Biochemist: The target is a MazG-like NTP pyrophosphohydrolase domain protein from Bacteroidota: MEISALQKIVRDRYFENDSKRGIYHTALWFHEEVGELSSAIASGNVENAKEEFADVLMWLLTMANIMNIDMEEIITTYLNNPGKLPAK

The starting design is a 93-residue minibinder: SNRPHSLFEEGPLGPLPAQRRYLERSLARIRRDRVVTARLVEEAGRSTEPSGPSRRAAYQARLRTLYIMEDLAIRALRQVDEDEAAEAADASQ

The two are predicted to dock like this:
């Protein structure tokens, strides 16, 4: 599955609520989710960590959708330029 | 994972007063964690154990994250304030 296809699935299903909630609330939840992933890793709970990986990715794509950022386009630019990060 | 904010379990957007209460509780928790973490930075800095410097660095990194989370919570509360004002204006018509 391409990252653009996953980003579209997230947009098609959640964008109405996500855009009303807004970027700051969503970014706060992202930090909480990263904390949950870290806790699962520290406790060795592999099944819980799998769920938290998915949640972290989905919240990241939600933020990209709210900010109107095409993740595949950005990643493609990075991979086609040997530098580590694109200039801002 | 028993959080109400999992993307797989997302329901309708809650009413603004409930969002405000959630964010206010989150902000209060973040501020308490900041105070505790700042204390741990000081305690690790006074430690004579070989691990003292690395523990201090870890607590300092945690403290930086908590300041970012605090800023995000404050900005989210401002957005809720604006949204509540807009709802009140609409209801008065």
């Amino acid at each position: 599955m391409e990252i653009s296809a996953l980003q579209k699935i997230v947009r098609d299903r959640y964008f109405e609520n996500d855009s009303k909630r807004g970027i700051y609330h969503t970014a706060l939840w992202f930090h909480e989710e990263v904390g949950e992933l870290s806790s699962a890793i520290a406790s060795g709970n592999v099944e819980n960590a799998k769920e938290e990986f998915a949640d972290v990715l989905m919240w990241l794509l939600t933020m990209a959708n709210i900010m109107n950022i095409d993740m595949e386009e950005i990643i493609t630019t990075y991979l086609n330029n040997p530098g580590k990060l694109p200039a801002k | 994972s028993n959080r109400p904010h999992s993307l797989f379990e997302e329901g309708p957007l809650g009413p603004l007063p409930a969002q405000r209460r959630y964010l206010e509780r989150s902000l209060a928790r973040i501020r308490r964690d900041r105070v505790v973490t700042a204390r741990l930075v000081e305690e690790a800095g006074r430690s004579t154990e070989p691990s003292g410097p690395s523990r201090r660095a870890a607590y300092q990194a945690r403290l930086r994250t908590l300041y970012i989370m605090e800023d995000l919570a404050i900005r989210a509360l401002r957005q809720v304030d604006e949204d509540e004002a807009a709802e009140a204006a609409d209801a008065s018509q």

Where do they meet?

Structural biologist: A binder loop lies across the target's helices, covering hydrophobic Y14, M58 and W59 near acidic E33 and D55. Two binder helices meet the target from Y24 to E32. All structures and outcomes here are computed rather than measured, reflecting how a prediction model rates each variant's interface.

Biochemist: The first step is R3S, in the binder's loop. The arginine forms salt bridges with target E33 and D55. What happens?

Structural biologist: It is predicted to boost binding and becomes the baseline, the design that further substitutions build on. Serine hydrogen-bonds to both acids, while binder P4 and H5 gain packing. A smaller residue may let the loop settle closer.

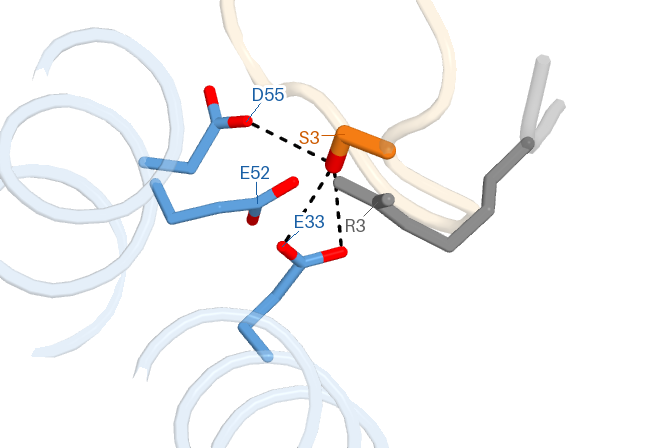
R3S near target E33 and D55, with the old binder overlaid on the new pose: old side chain gray, new orange, target residues blue. In every panel, a dashed line is a polar contact in that particular model; the text goes by what most predictions agree on, which may be fewer bonds.

Biochemist: Binder E10 pairs with target R21 but sits near the like-charged D18. What about E10W?

Structural biologist: A predicted loss, so glutamate stays. Tryptophan rests against target Y14 and W59, which apparently fails to repay the lost salt bridge.

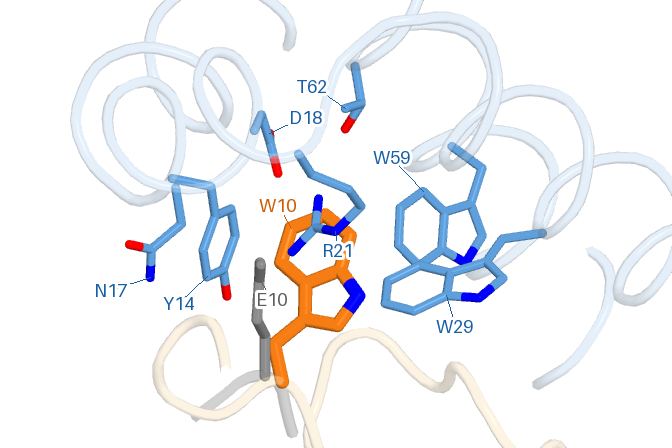
E10W among target Y14, D18, R21 and W59.

Biochemist: And H5D? This loop histidine nestles among target W29, E32, E33 and W59, hydrogen-bonding to E32.

Structural biologist: It is predicted to be damaging and is dropped. No reliable binding geometry emerges, though repulsion from the two glutamates is plausible.

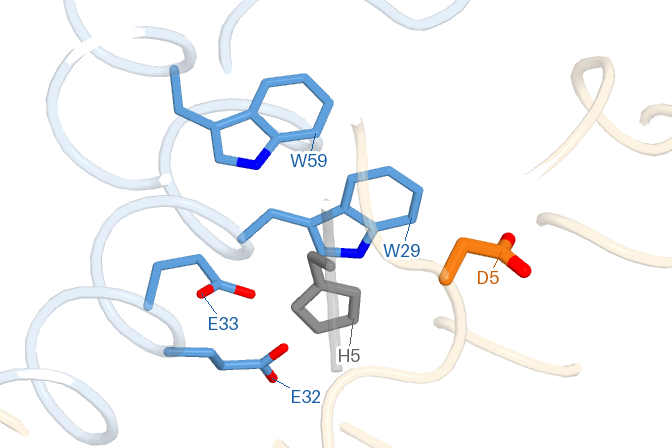
H5D overlaid on the earlier pose, beside target W29, E32, E33 and W59.

Biochemist: In the binder's second helix, R75 leans on target Y24. How does R75I fare?

Structural biologist: It is predicted to bind worse, so arginine remains. The variant cannot be placed with confidence, leaving the cause unclear.

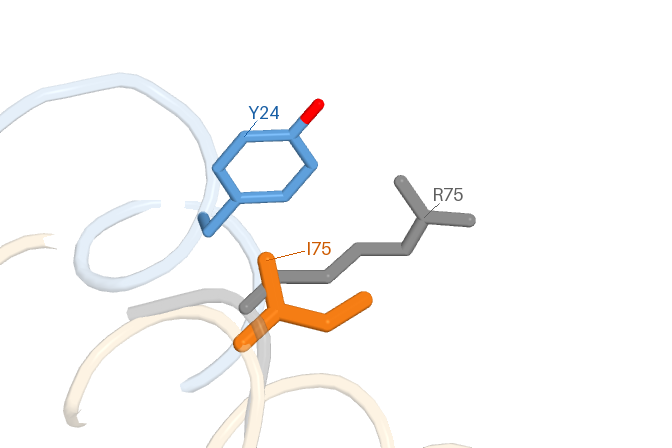
R75I beside target Y24.

Biochemist: L7F/E10R changes two loop residues. Leucine touches target Y14, M58 and W59, and glutamate lies by target D18 and R21.

Structural biologist: That brings a large predicted gain, and both join the baseline. Phenylalanine keeps those partners and reaches target V10, while its backbone bonds to D55. Arginine lies against target Y14 and W59 and pairs with D18, although it is close to R21. Fuller packing and the switched salt bridge may both contribute, but this step cannot separate them.

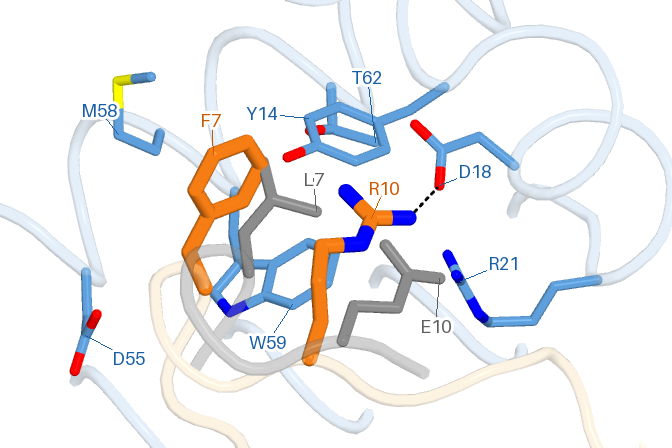
L7F/E10R with target Y14, D18, R21, D55, M58 and W59.

Biochemist: What of N2Y, where the binder only grazes target N48?

Structural biologist: It is predicted to be harmless, but is not kept. Tyrosine finds no lasting partner, suggesting a peripheral position.

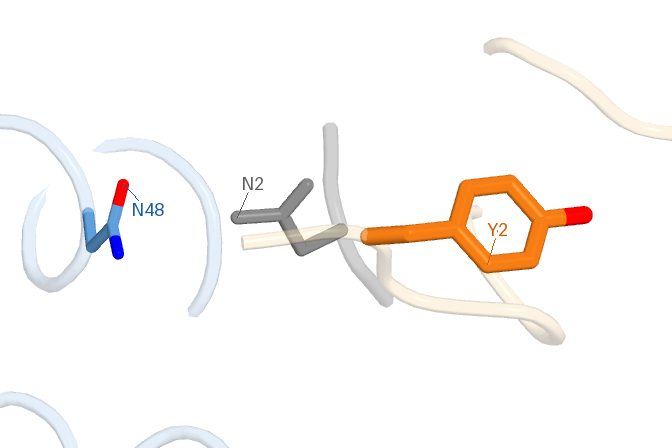
N2Y near target N48.

Biochemist: Y22, in the binder's first helix, contacts target H25 and W29 and hydrogen-bonds to W29 and E32. What does Y22F do?

Structural biologist: Predicted binding is about unchanged, and tyrosine stays. Phenylalanine retains only the W29 packing, while the loop's hydrogen bonds rearrange. The hydroxyl appears dispensable.

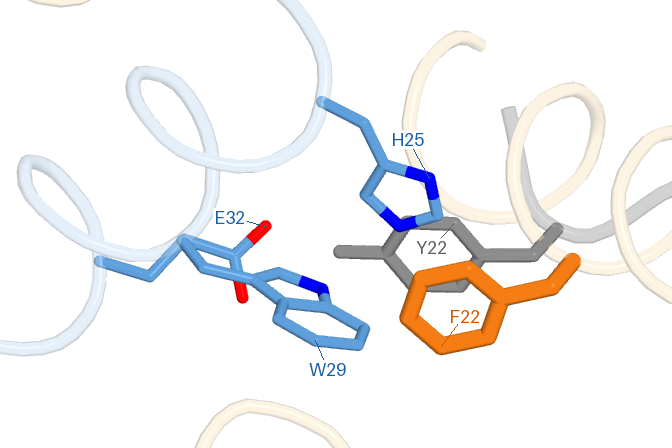
Y22F with target H25, W29 and E32.

Biochemist: L72D puts an acid in the second helix, where leucine touches target A27.

Structural biologist: It is predicted to be tolerated, without displacing the baseline. Aspartate sits against target L28 instead, so this position seems accommodating.

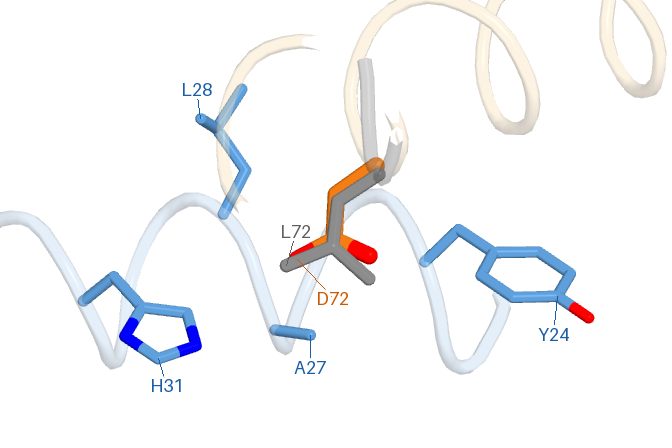
L72D near target A27 and L28.

Biochemist: Next is R10L/R29P. Binder R10 pairs with target D18, and R29, in the first helix, pairs with target E32.

Structural biologist: Together they are predicted to diminish binding, and neither is retained. Leucine contacts target W29 and W59, proline has no stable partner, and both salt bridges vanish. Proline might also distort the helix, so the blame cannot be assigned.

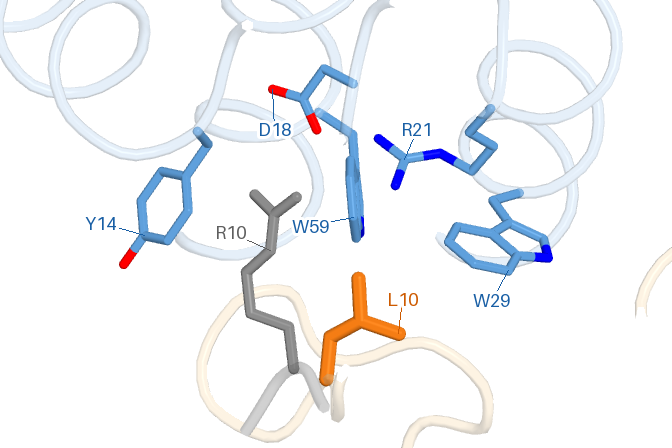
R10L among target Y14, D18, W29 and W59.

Biochemist: How about H5L/M69R? The histidine bonds to target E32, E33 and W59, while the second-helix methionine covers target L28 and H31.

Structural biologist: The pair is predicted to be harmful and is set aside. Leucine keeps its contact with target W29 and backbone bond to W59, but loses both glutamates. Arginine hydrogen-bonds to target H31 but leaves L28. Either loss could matter.

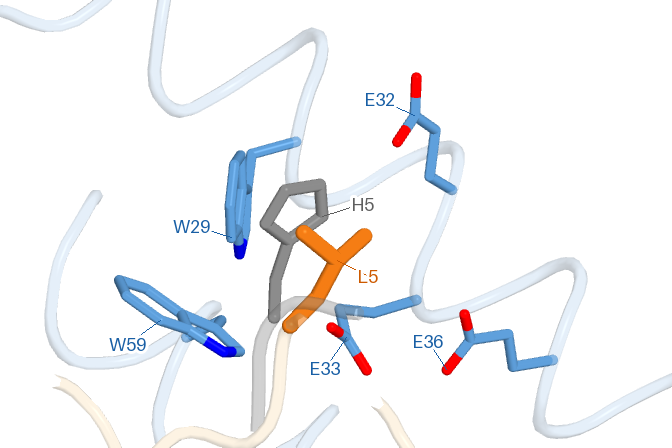
H5L with target W29, E32, E33 and W59.

Biochemist: Back to binder Y22, against target H25 and W29 and bonded to E32. What happens with Y22E?

Structural biologist: It is predicted to be advantageous and enters the baseline. Glutamate holds just one hydrogen bond, to target W29. A carboxylate is a good acceptor for the indole NH, but the contacts alone do not explain the gain.

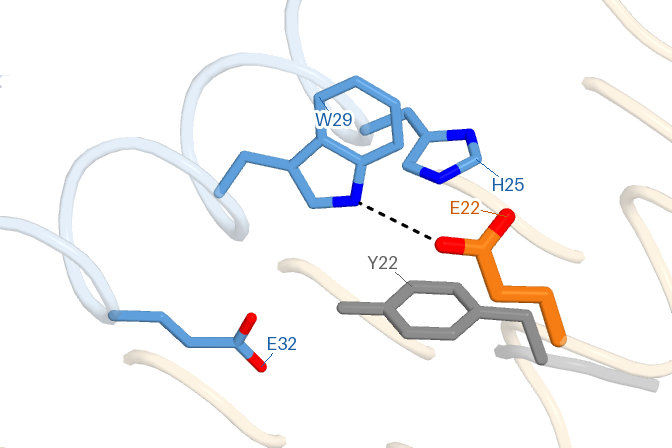
Y22E with target H25, W29 and E32.

Biochemist: H5F/L13F puts two phenyl rings in the loop. Histidine bonds to target E32 and E33, and leucine meets target N17, K20 and R21.

Structural biologist: The result is a predicted loss, so the baseline stands. Binder F13 keeps the same neighbors. F5 touches target W29 and E32 but forfeits the bonds to both glutamates, and binder S3 releases target D55. Lost polar contacts would fit the other histidine replacements, although F13 may contribute.

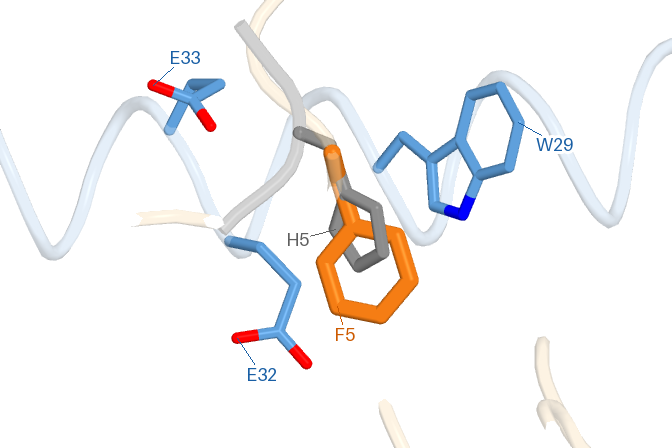
H5F beside target W29, E32 and E33.

Biochemist: And D83N, in the second helix, where aspartate just brushes target K20?

Structural biologist: It is predicted to be neutral and is not adopted. Asparagine makes equally faint contact, so charge probably matters little there.

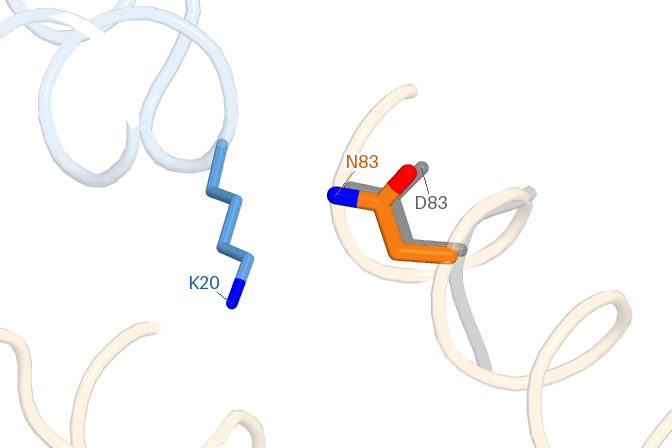
D83N near target K20.

Biochemist: S6L replaces a loop serine that hydrogen-bonds to target D55. What follows?

Structural biologist: The variant is predicted to bind worse, and serine stays. Leucine only skims target E33, D55 and W59, apparently giving up a hydrogen bond for little packing.

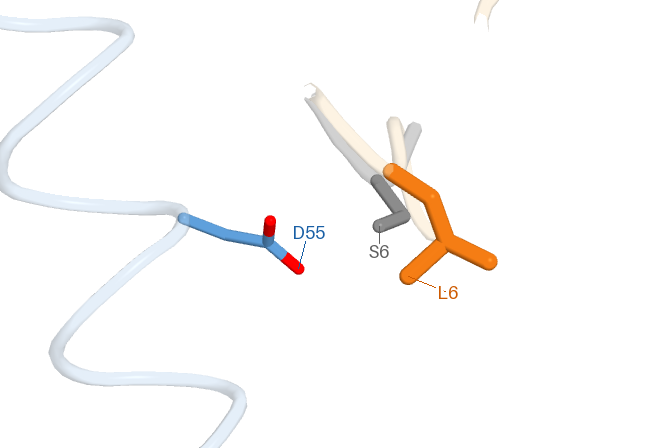
S6L beside target D55.

Biochemist: Nearby, binder F8 rests on target A54 and M58. What about F8T?

Structural biologist: It is predicted to diminish binding and is discarded. Threonine hardly reaches target D55 and is probably too short to cover that hydrophobic patch.

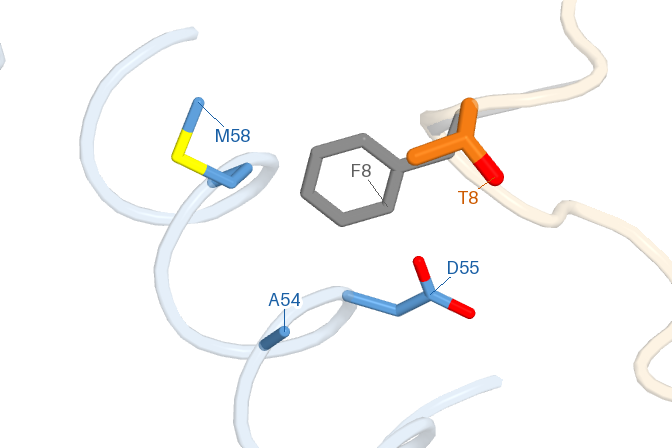
F8T with target A54, D55 and M58.

Biochemist: Consider R10K/L72P. Arginine engages target Y14, D18 and W59, and leucine touches target A27 and L28.

Structural biologist: That is predicted to be severely damaging, so neither carries forward. Lysine makes no persistent contact, and proline shifts to target Y24. Positive charge alone may not replace arginine's flat guanidinium group, and proline may disrupt a helix that accepts aspartate. Their shares are unknown.

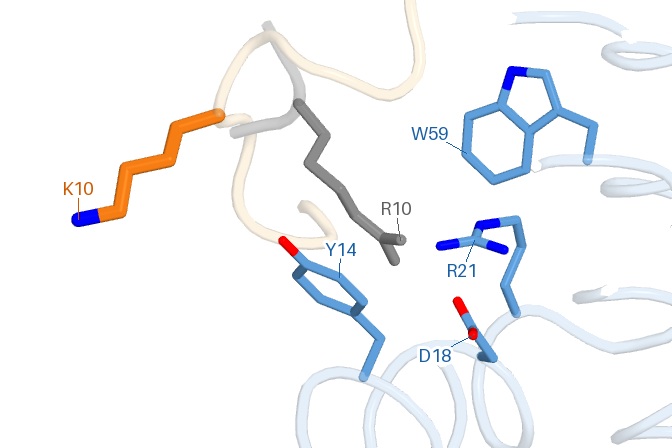
R10K among target Y14, D18, R21 and W59.

Biochemist: F7L restores leucine where the binder's ring contacts target V10, Y14, M58 and W59.

Structural biologist: A large predicted loss, so phenylalanine remains. Leucine keeps target Y14 and M58 but misses V10 and W59, and binder E22 loses its bond to target W29. This isolates position 7 and suggests that the ring anchors the interface.

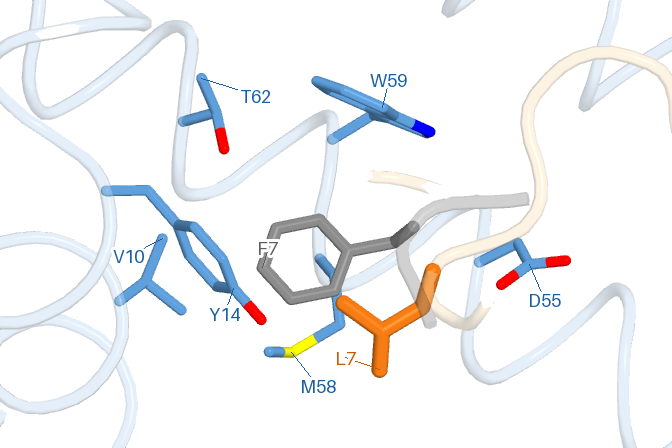
F7L among target V10, Y14, M58 and W59.

Biochemist: What about T65S, in the second helix, where threonine scarcely meets target H31?

Structural biologist: It is predicted to be tolerated, leaving the baseline as it is. Serine hydrogen-bonds to H31 and binder M69 gains contact with target E32, but these additions seem to count for little.

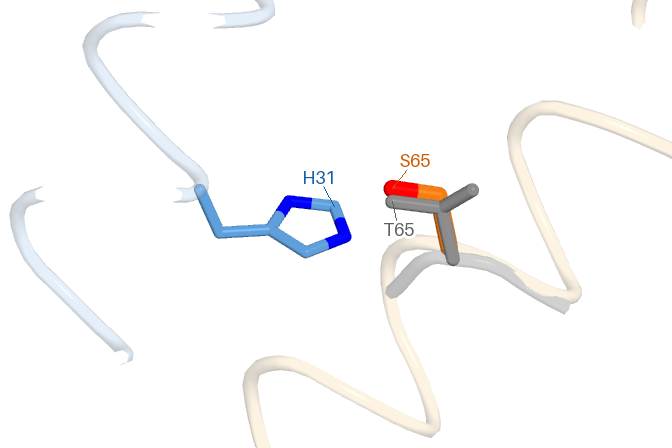
T65S beside target H31.

Biochemist: Which design comes out best overall?

Structural biologist: The one carrying R3S/L7F/E10R/Y22E, which has a confidently modelled interface and is predicted to bind far better than the start: SNSPHSFFERGPLGPLPAQRRELERSLARIRRDRVVTARLVEEAGRSTEPSGPSRRAAYQARLRTLYIMEDLAIRALRQVDEDEAAEAADASQ

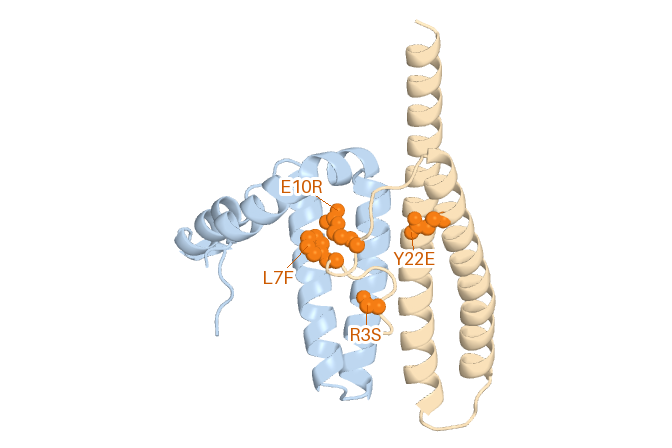
The final complex, with the target pale blue, the binder pale orange and side chains that differ from the start as orange spheres.

Biochemist: So what does this target want from a binder?

Structural biologist: The predictions favor a loop that combines aromatic packing with hydrogen bonds to the target's acids. Binder F7 has the clearest support, lying against target V10, Y14, M58 and W59, with binder F8 covering the adjoining patch. Serines at 3 and 6 and histidine at 5 suit target E32, E33 and D55. Arginine at 10 offers packing and a salt bridge to target D18, though its own contribution is never isolated.

On the binder's helices, the predictions favor glutamate at 22 and arginine over isoleucine at 75. Positions 2, 65, 72 and 83 show some latitude. They argue against shrinking the loop's phenylalanines, making its polar positions hydrophobic or putting an acid at 5. Helical prolines also look risky, although that evidence comes only from paired substitutions.